Designing a minibinder against a Haloferacaceae HAD hydrolase

This site posed a problem of mixed chemistry: aromatic and aliphatic side chains lay among many carboxylates, so a binder had to cover greasy surface without stranding charges away from water. The target was a putative hydrolase of the HAD superfamily from Haloferacaceae, and the binder was a helical miniprotein of 89 residues. Nothing was measured experimentally; all structures and binding effects were computed predictions.

Target sequence: MAAIYVDLDGTLLQYERSFADIFDDACAAVGIDATDEYQQYHLERFFERFTAFDDDPYLAAARDFCREYGLDVDPAVFRDARVEKERAATTVAPNVYDALDTLSTDYALGVLSNGVGYVQRGKLDAHGLTDRFDAIVVSHDVGAMKPDSRLFAVAEDRLPADEHVYVGDSAEDDIDGAVDAGWARTVHVVSDTATCSECRADLHVTPSEFDRIGEVL

Starting binder: MSERYKRFGNLSPRFVKLVEKAEKFIDKNVEKLVKEFIKLGVKNPKDPEEKKKIREEIYKLKGGFGGPAAEFVIDLFFFRFVEEFPKLK

Backbone model:
Amino acid sequence: MAAIYVDLDGTLLQYERSFADIFDDACAAVGIDATDEYQQYHLERFFERFTAFDDDPYLAAARDFCREYGLDVDPAVFRDARVEKERAATTVAPNVYDALDTLSTDYALGVLSNGVGYVQRGKLDAHGLTDRFDAIVVSHDVGAMKPDSRLFAVAEDRLPADEHVYVGDSAEDDIDGAVDAGWARTVHVVSDTATCSECRADLHVTPSEFDRIGEVL
Amino acid sequence: MSERYKRFGNLSPRFVKLVEKAEKFIDKNVEKLVKEFIKLGVKNPKDPEEKKKIREEIYKLKGGFGGPAAEFVIDLFFFRFVEEFPKLK
């Protein structure tokens, strides 16, 4: 029996709006006139907090942002708007649901994502995807992120199987991470498969070809 | 790594790695892309319509980055694009 783990952002979910757009939308929702300087500062603080494993990098970056510029906005209110606008910016390709239903007949399914637990689960919930997965493993719930083998080990423990398969969109975090953790098969979801010649994945598909991920089995 | 990040205090090794990878990619590509948009007659890269076009082309170049890290790189690239634009015009 194999278990199939799938990345969330860029794999199960695609983004119709950029982080810059999402930031602008969040600012507008709370009455801030967004600037390029604001966007850059917030982005940099978010990623610094995220990579340092802050418990809630969304709130921490919001606090940094509001404090730096003396904004008269509750950071928790900005954080909530930012998370909501991120969730609203996601889409799921129609073929994803049928592909998951087909695979679940023979395989255990999990989500394995670098992210923040309540944010990632909120996105899964918004698209009705949560109940299709037997496990949801998120980096900031664990204290390790891809490509660190510790995160893959947690995923193995949650869905024990003879072989583990990973489907993700990052050559380094997802594909190299899974291969280095000893996972049996990998699928790289990438917008242009013709240029991905150095990736270690067993199969390369585009997001619209998500229903092909079972070919690796 | 850019001096701009020193004001953040001690940086996580993962953040340093992300920034260094992003800066290498940007350094390799930004001059060529600026010259392409100058040839297309762009006058102000910060105009909303031009900003969208530039960011779309950056997205096409980013190939190897995925997920949230891709958005970080695209934004940093755009900021560098705007900085370089007047120097090459």

Each step edited the current lead, meaning the best design up to that point. Edited positions always belong to the binder.

Step 1 was R7->Y + S12->L. R7, in helix 1, lay against target Y41 and paired with target E68, while loop residue S12 hydrogen-bonded to target T51 and touched A52. Predicted binding trailed that of the starting design by a wide margin. The variant could not be placed reliably on the target, so there were no new contacts to interpret. Losing two polar interactions together may have been too costly.

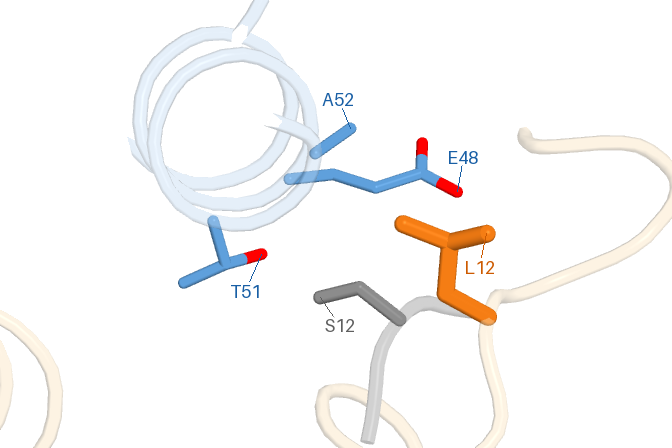
S12->L near target E48, T51 and A52, with the old side chain gray, the new one orange and target residues blue. Here and below, any dashes link polar atoms that lie close in one sampled model; a bond that most other predictions lack is treated as absent in the text.

Step 2 was Y5->G + L18->R. Y5, in helix 1, rested on target E44 and hydrogen-bonded to it; L18, in helix 2, touched target F47. Should the binder carry this pair, its affinity was predicted to fall. R18 kept the F47 contact and reached target D173 and the K146 backbone, but G5 made no lasting contact. The links from binder R7 to target E68 and binder G67 to target D169 also went. Glycine may have loosened helix 1.

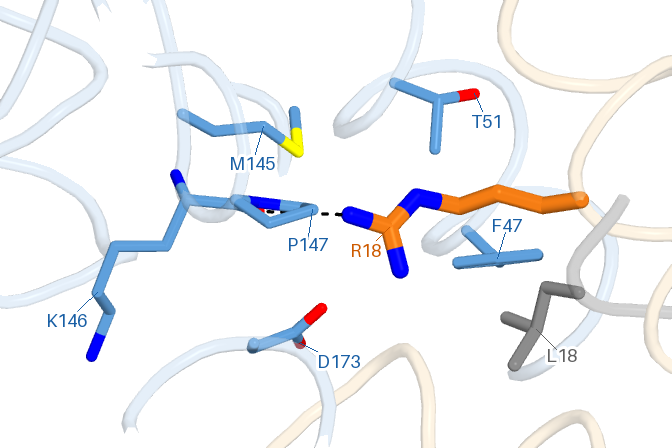
L18->R with target F47, K146 and D173.

Step 3 was R55->T + F72->W. R55, in helix 3, grazed target S18, and F72, in helix 4, sat against target L43, E44 and F47. When it came to these edits, modelled binding got much worse. W72 kept the same neighbours, T55 lost touch, and binder R4, R7 and G67 each lost an interaction. The larger indole may have nudged the binder out of position, although its effect was not isolated.

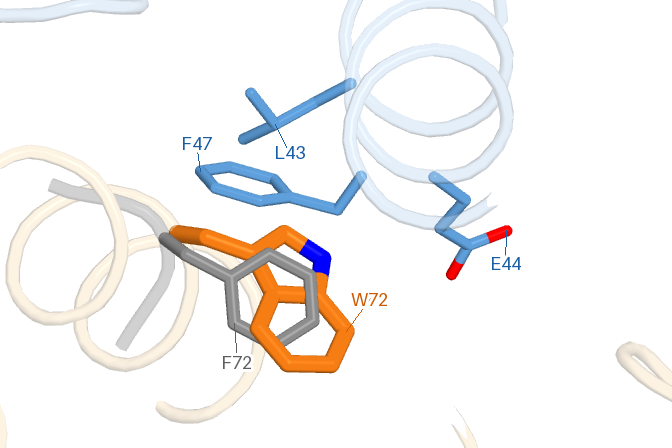
F72->W with target L43, E44 and F47.

Step 4 was R7->L + D75->Y. R7 had its contacts with target Y41 and E68, and D75, in helix 4, hydrogen-bonded to target Q39 and touched L43. With this pair, the binder was predicted to hold the target less firmly. L7 made no stable contact, and Y75 lay against target Q39 and L43 without the hydrogen bond. New backbone hydrogen bonds from binder S12 and F15 apparently did not make up the loss.

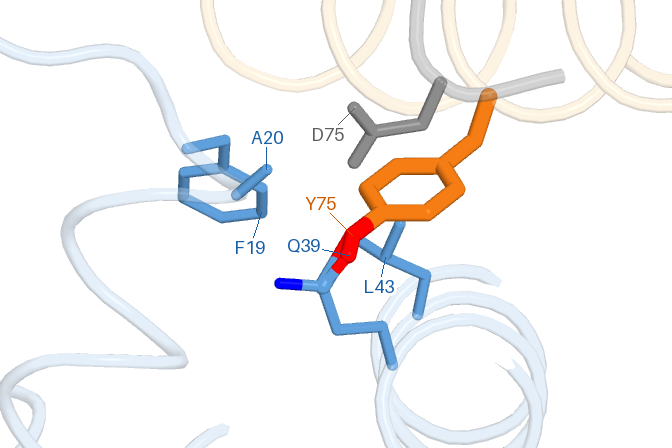
D75->Y with target F19, A20, Q39 and L43.

Step 5 was R4->Y + F8->W. R4, in helix 1, lay along target Q40 and E44 and formed a salt bridge with the latter. Loop residue F8 covered target Y41, E44 and R45. Computed affinity turned out lower. Y4 only brushed target E44, and W8 touched target E44, R45 and E48, while both it and binder R7 were out of contact with Y41. Removing a positive charge beside a glutamate was one plausible cause.

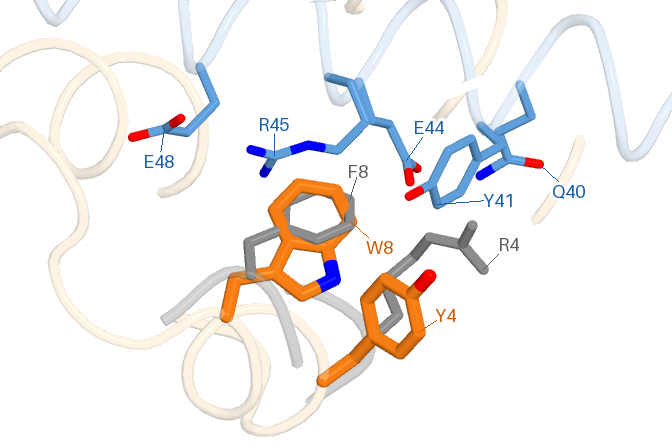
R4->Y + F8->W with target Q40, Y41, E44, R45 and E48.

Step 6 was Y5->R + R7->F, replacing the helix 1 residues that met target E44 and target Y41 and E68, respectively. Predicted binding fell behind that of the current lead, still the starting design. Neither new side chain settled on the target, and binder S12, G67 and F79 lost contacts too. Phenylalanine could not replace the arginine's salt bridge, and it found no aromatic partner in target Y41 either.

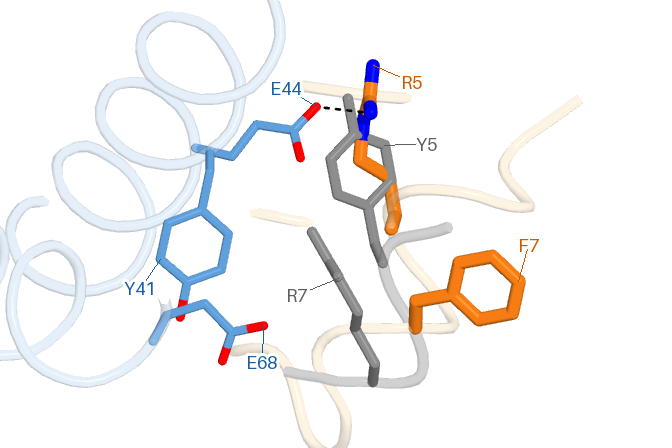
Y5->R + R7->F with target Y41, E44 and E68.

Step 7 was R14->L + E71->Q. R14, in helix 2, touched target T51, F53 and M145, with its charge near target R150. E71, in helix 4, leaned on target F19 and hydrogen-bonded to its backbone. With both edits in place, affinity was expected to rise, and this variant became the current lead. Both new residues kept the old packing, and Q71 kept the hydrogen bond. New hydrogen bonds joined the binder's F15 backbone to target T51 and binder R55 to target S18. Relief of repulsion at 14 or easier burial of a neutral amide at 71 could have helped, but the pair did not separate these.

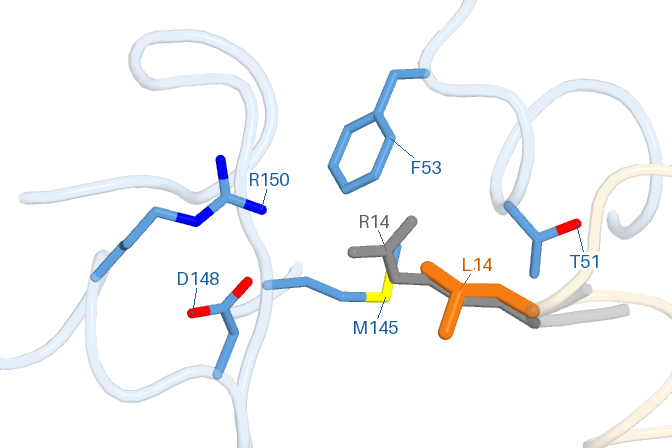
R14->L with target T51, F53, M145 and R150.

Step 8 was F8->R + R55->H. F8 covered target Y41, E44 and R45, and R55 had its hydrogen bond to target S18. Here, predicted binding stayed about where it was, and the edits were not kept. R8 paired with target E44 but sat near the like charge of R45, and H55 hardly reached S18. Binder R7 lost its contacts, while binder P68 gained target F50 and N114. Gains and losses seemed to cancel.

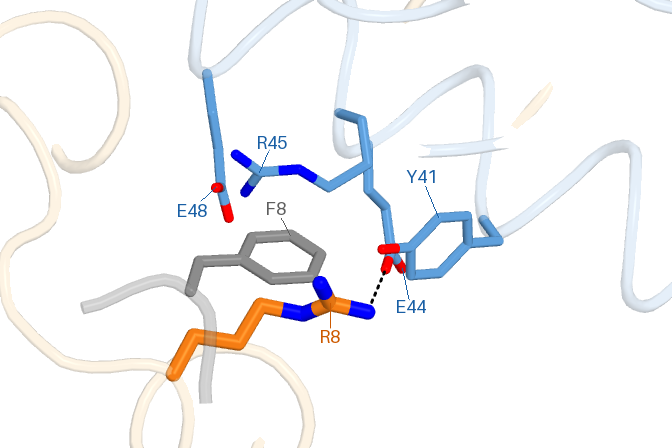
F8->R with target Y41, E44, R45 and E48.

Step 9 was F79->W alone, at a helix 4 position resting on target Q39 and Q40. In the model, the binder held the target about as firmly, so F79 stayed. W79 touched target D36 and Q40, and binder D75 regained its hydrogen bond to target Q39. This polar patch appeared to have room for a bigger ring but little hydrophobic surface to reward it.

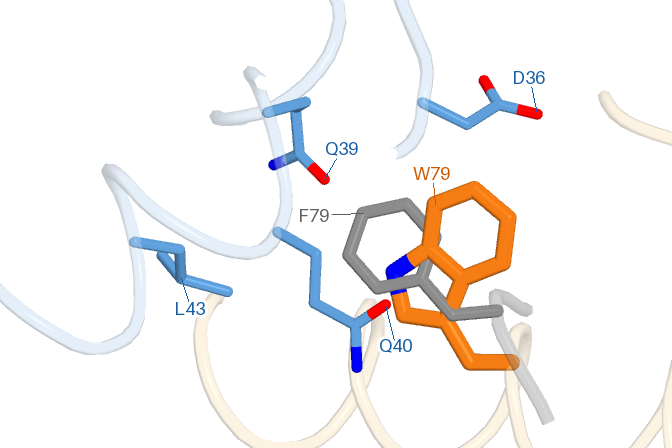
F79->W with target D36, Q39, Q40 and L43.

Step 10 was R7->M + F15->Y. R7 engaged target Y41 and E68; F15, in helix 2, lay on target F47 and E48, with a backbone hydrogen bond to T51. Predicted affinity came out lower. M7 had no lasting contact, and Y15 kept the packing without the hydrogen bond, although binder K62 gained a salt bridge to target D169. Every replacement of R7 had now accompanied a decline, which suggested a preference for arginine, but each came with a second edit.

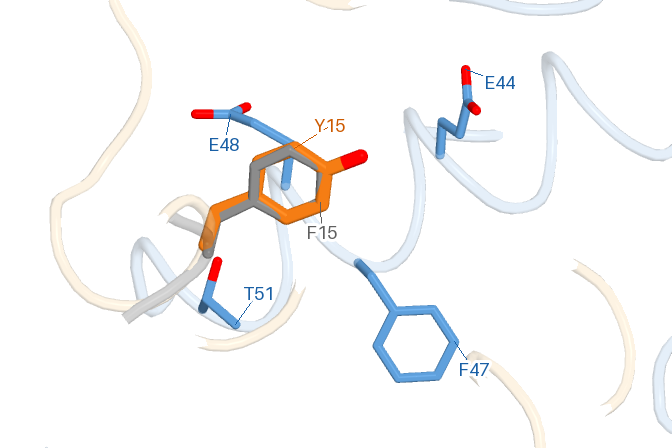
F15->Y with target E44, F47, E48 and T51.

Step 11 was R55->Y + G64->E. R55 hydrogen-bonded to target S18, and loop residue G64 skimmed target S170 and A171. Predicted binding surpassed that of the current lead, and both edits were carried forward. Y55 rested against target S18, the E64 backbone hydrogen-bonded to target S170, and binder K60 reached target T193. Since the new bond used the backbone, replacing glycine may have helped by steadying the loop, though the tyrosine could also have contributed.

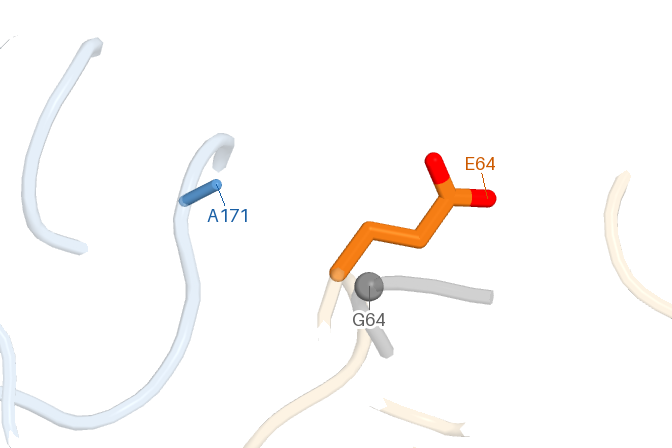
G64->E beside target A171.

Step 12 was Y5->V + L11->E. Y5 had its packing and hydrogen bond with target E44, and loop residue L11 only just reached target E48. Should the binder carry these edits, its affinity was expected to drop. V5 and E11 made only glancing contact with those glutamates, and binder R4 lost its hold on target Q40 and E44. Valine's poor fit to helices, or an added acid near target E48, may have unsettled this end.

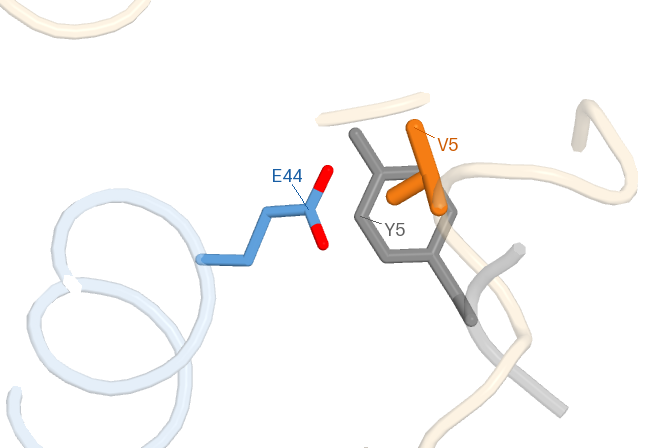
Y5->V beside target E44.

Step 13 was P68->L alone. The proline, in helix 4, touched target F47, F50 and N114. With this edit, modelled binding got better, and the variant became the current lead. L68 lay against target D9, F47 and F50, and binder F79 gained target L43, although binder Q71 lost its hydrogen bond to the target F19 backbone. Leucine probably filled the space beside the two aromatic rings more fully, and its backbone may also have suited the helix.

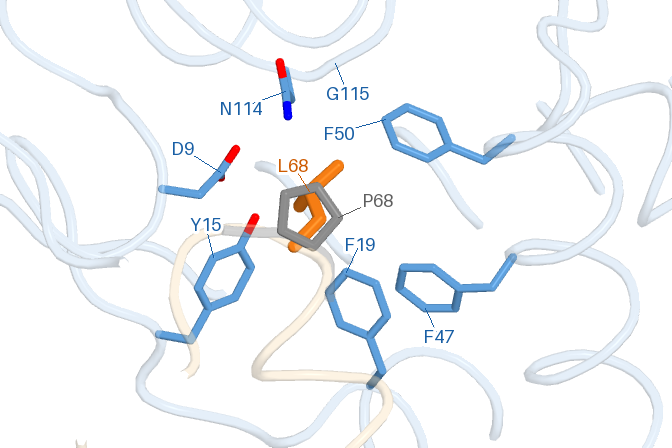
P68->L with target D9, F47, F50 and N114.

Step 14 was E49->K + Q71->N. E49, in helix 3, had no regular target partner, while Q71 now touched target Y15 and F19. The edited binder was predicted to hold on about as firmly, and the current lead stood. K49 also stayed clear of the target, and the shorter N71 retained only F19. Either neutral amide seemed adequate at 71.

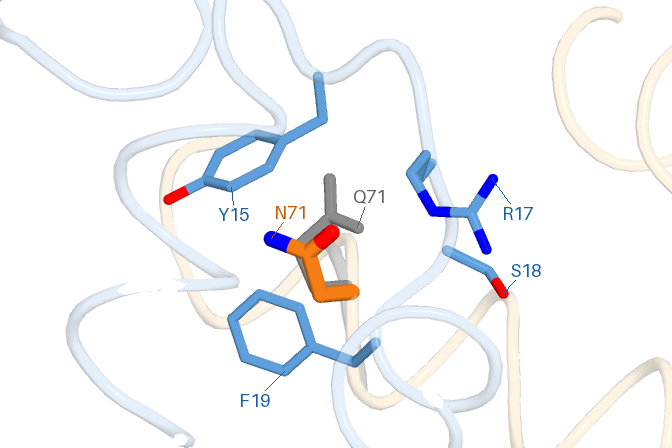
Q71->N with target Y15, R17, S18 and F19.

Step 15 was L14->R + E64->D. L14 touched target T51, F53 and M145, and E64 now shared a backbone-to-backbone hydrogen bond with target A171. Computed affinity turned out essentially unchanged, and neither edit was kept. R14 had the same neighbours, while D64 touched target A171 and bonded through its backbone to S170. Arginine's return without an evident penalty cautioned against crediting step 7 to leucine alone.

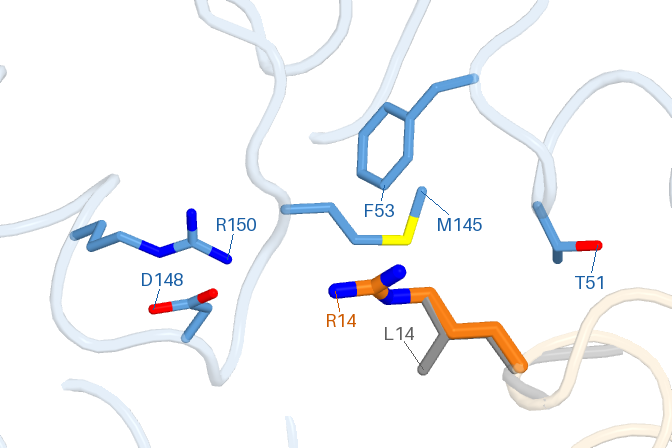
L14->R with target T51, F53, M145 and R150.

Step 16 was Y5->R + K60->S. Y5 still engaged target E44, and K60, in helix 3, grazed target S191. Predicted binding resembled that of the current lead, which was retained. R5 made no stable contact and S60 remained marginal, but binder R7 found target E37 and Y69, and the binder's S12 backbone bonded to target E48. These gains may have covered for the tyrosine, which appeared replaceable in this setting.

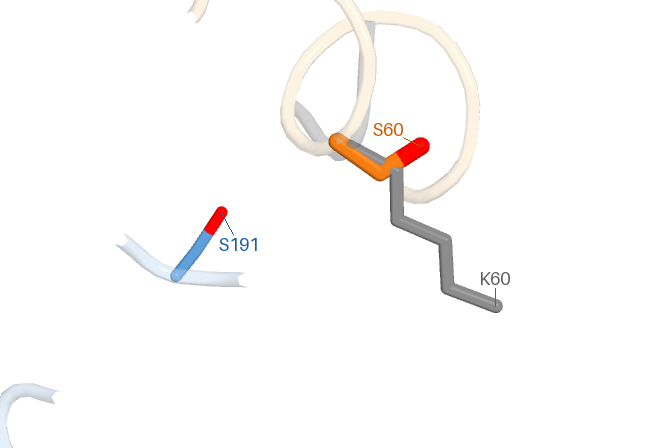
K60->S beside target S191.

Step 17 was K60->Y + E64->D. K60 scarcely touched target S191, and E64 had its backbone bond to target A171. For a binder carrying both edits, affinity was predicted to hold steady, and they were not adopted. Y60 rested on target D192 and hydrogen-bonded to it, while D64 again met target S170 and A171. The new polar contact may have done little more than replace bonds to water.

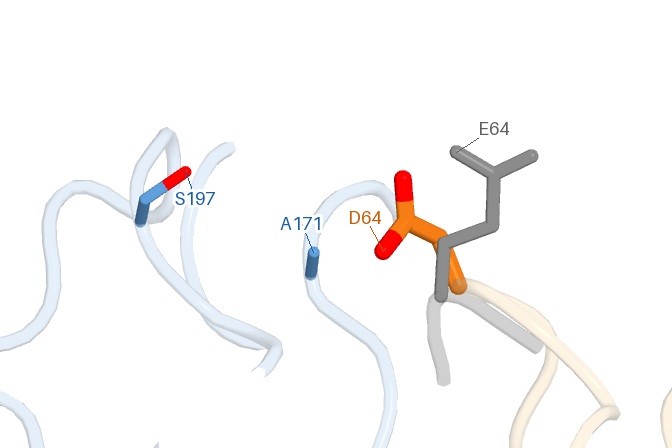
E64->D with target A171 and S197.

The best design overall came from step 13 and carried R14->L + R55->Y + G64->E + P68->L + E71->Q. Its predicted binding was far better than that of the start, and its interface was modelled with confidence.

Final binder: MSERYKRFGNLSPLFVKLVEKAEKFIDKNVEKLVKEFIKLGVKNPKDPEEKKKIYEEIYKLKGEFGGLAAQFVIDLFFFRFVEEFPKLK

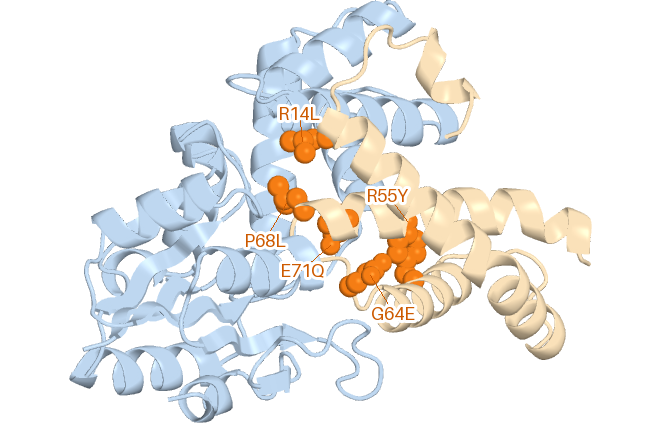
The whole final complex, with the target pale blue, the binder pale orange and the side chains that differ from the start as orange spheres.

Taken together, the predictions favored a hydrophobic centre, with binder F15, L18, L68 and F72 gathered around target F47 and L68 also reaching target F50. Leucine at 68 was the only gain traced to a single edit. Around that centre, they favored a neutral amide at binder 71 against target F19, and tyrosine at 55 together with glutamate or aspartate in place of glycine at 64. Binder 14 accepted leucine or arginine, and 79 accepted phenylalanine or tryptophan.

At the polar rim, the predictions favored keeping binder R4 by target E44, R7 by target Y41, and small polar residues at 12 and 75. Binder Y5 and F8 added packing, but each could become arginine when other contacts formed. The things to avoid, all inferred from paired edits, were uncharged replacements for R4 or R7, glycine or valine at 5, bulky residues at 12 or 75, and larger or more polar side chains at 15, 18 and 72.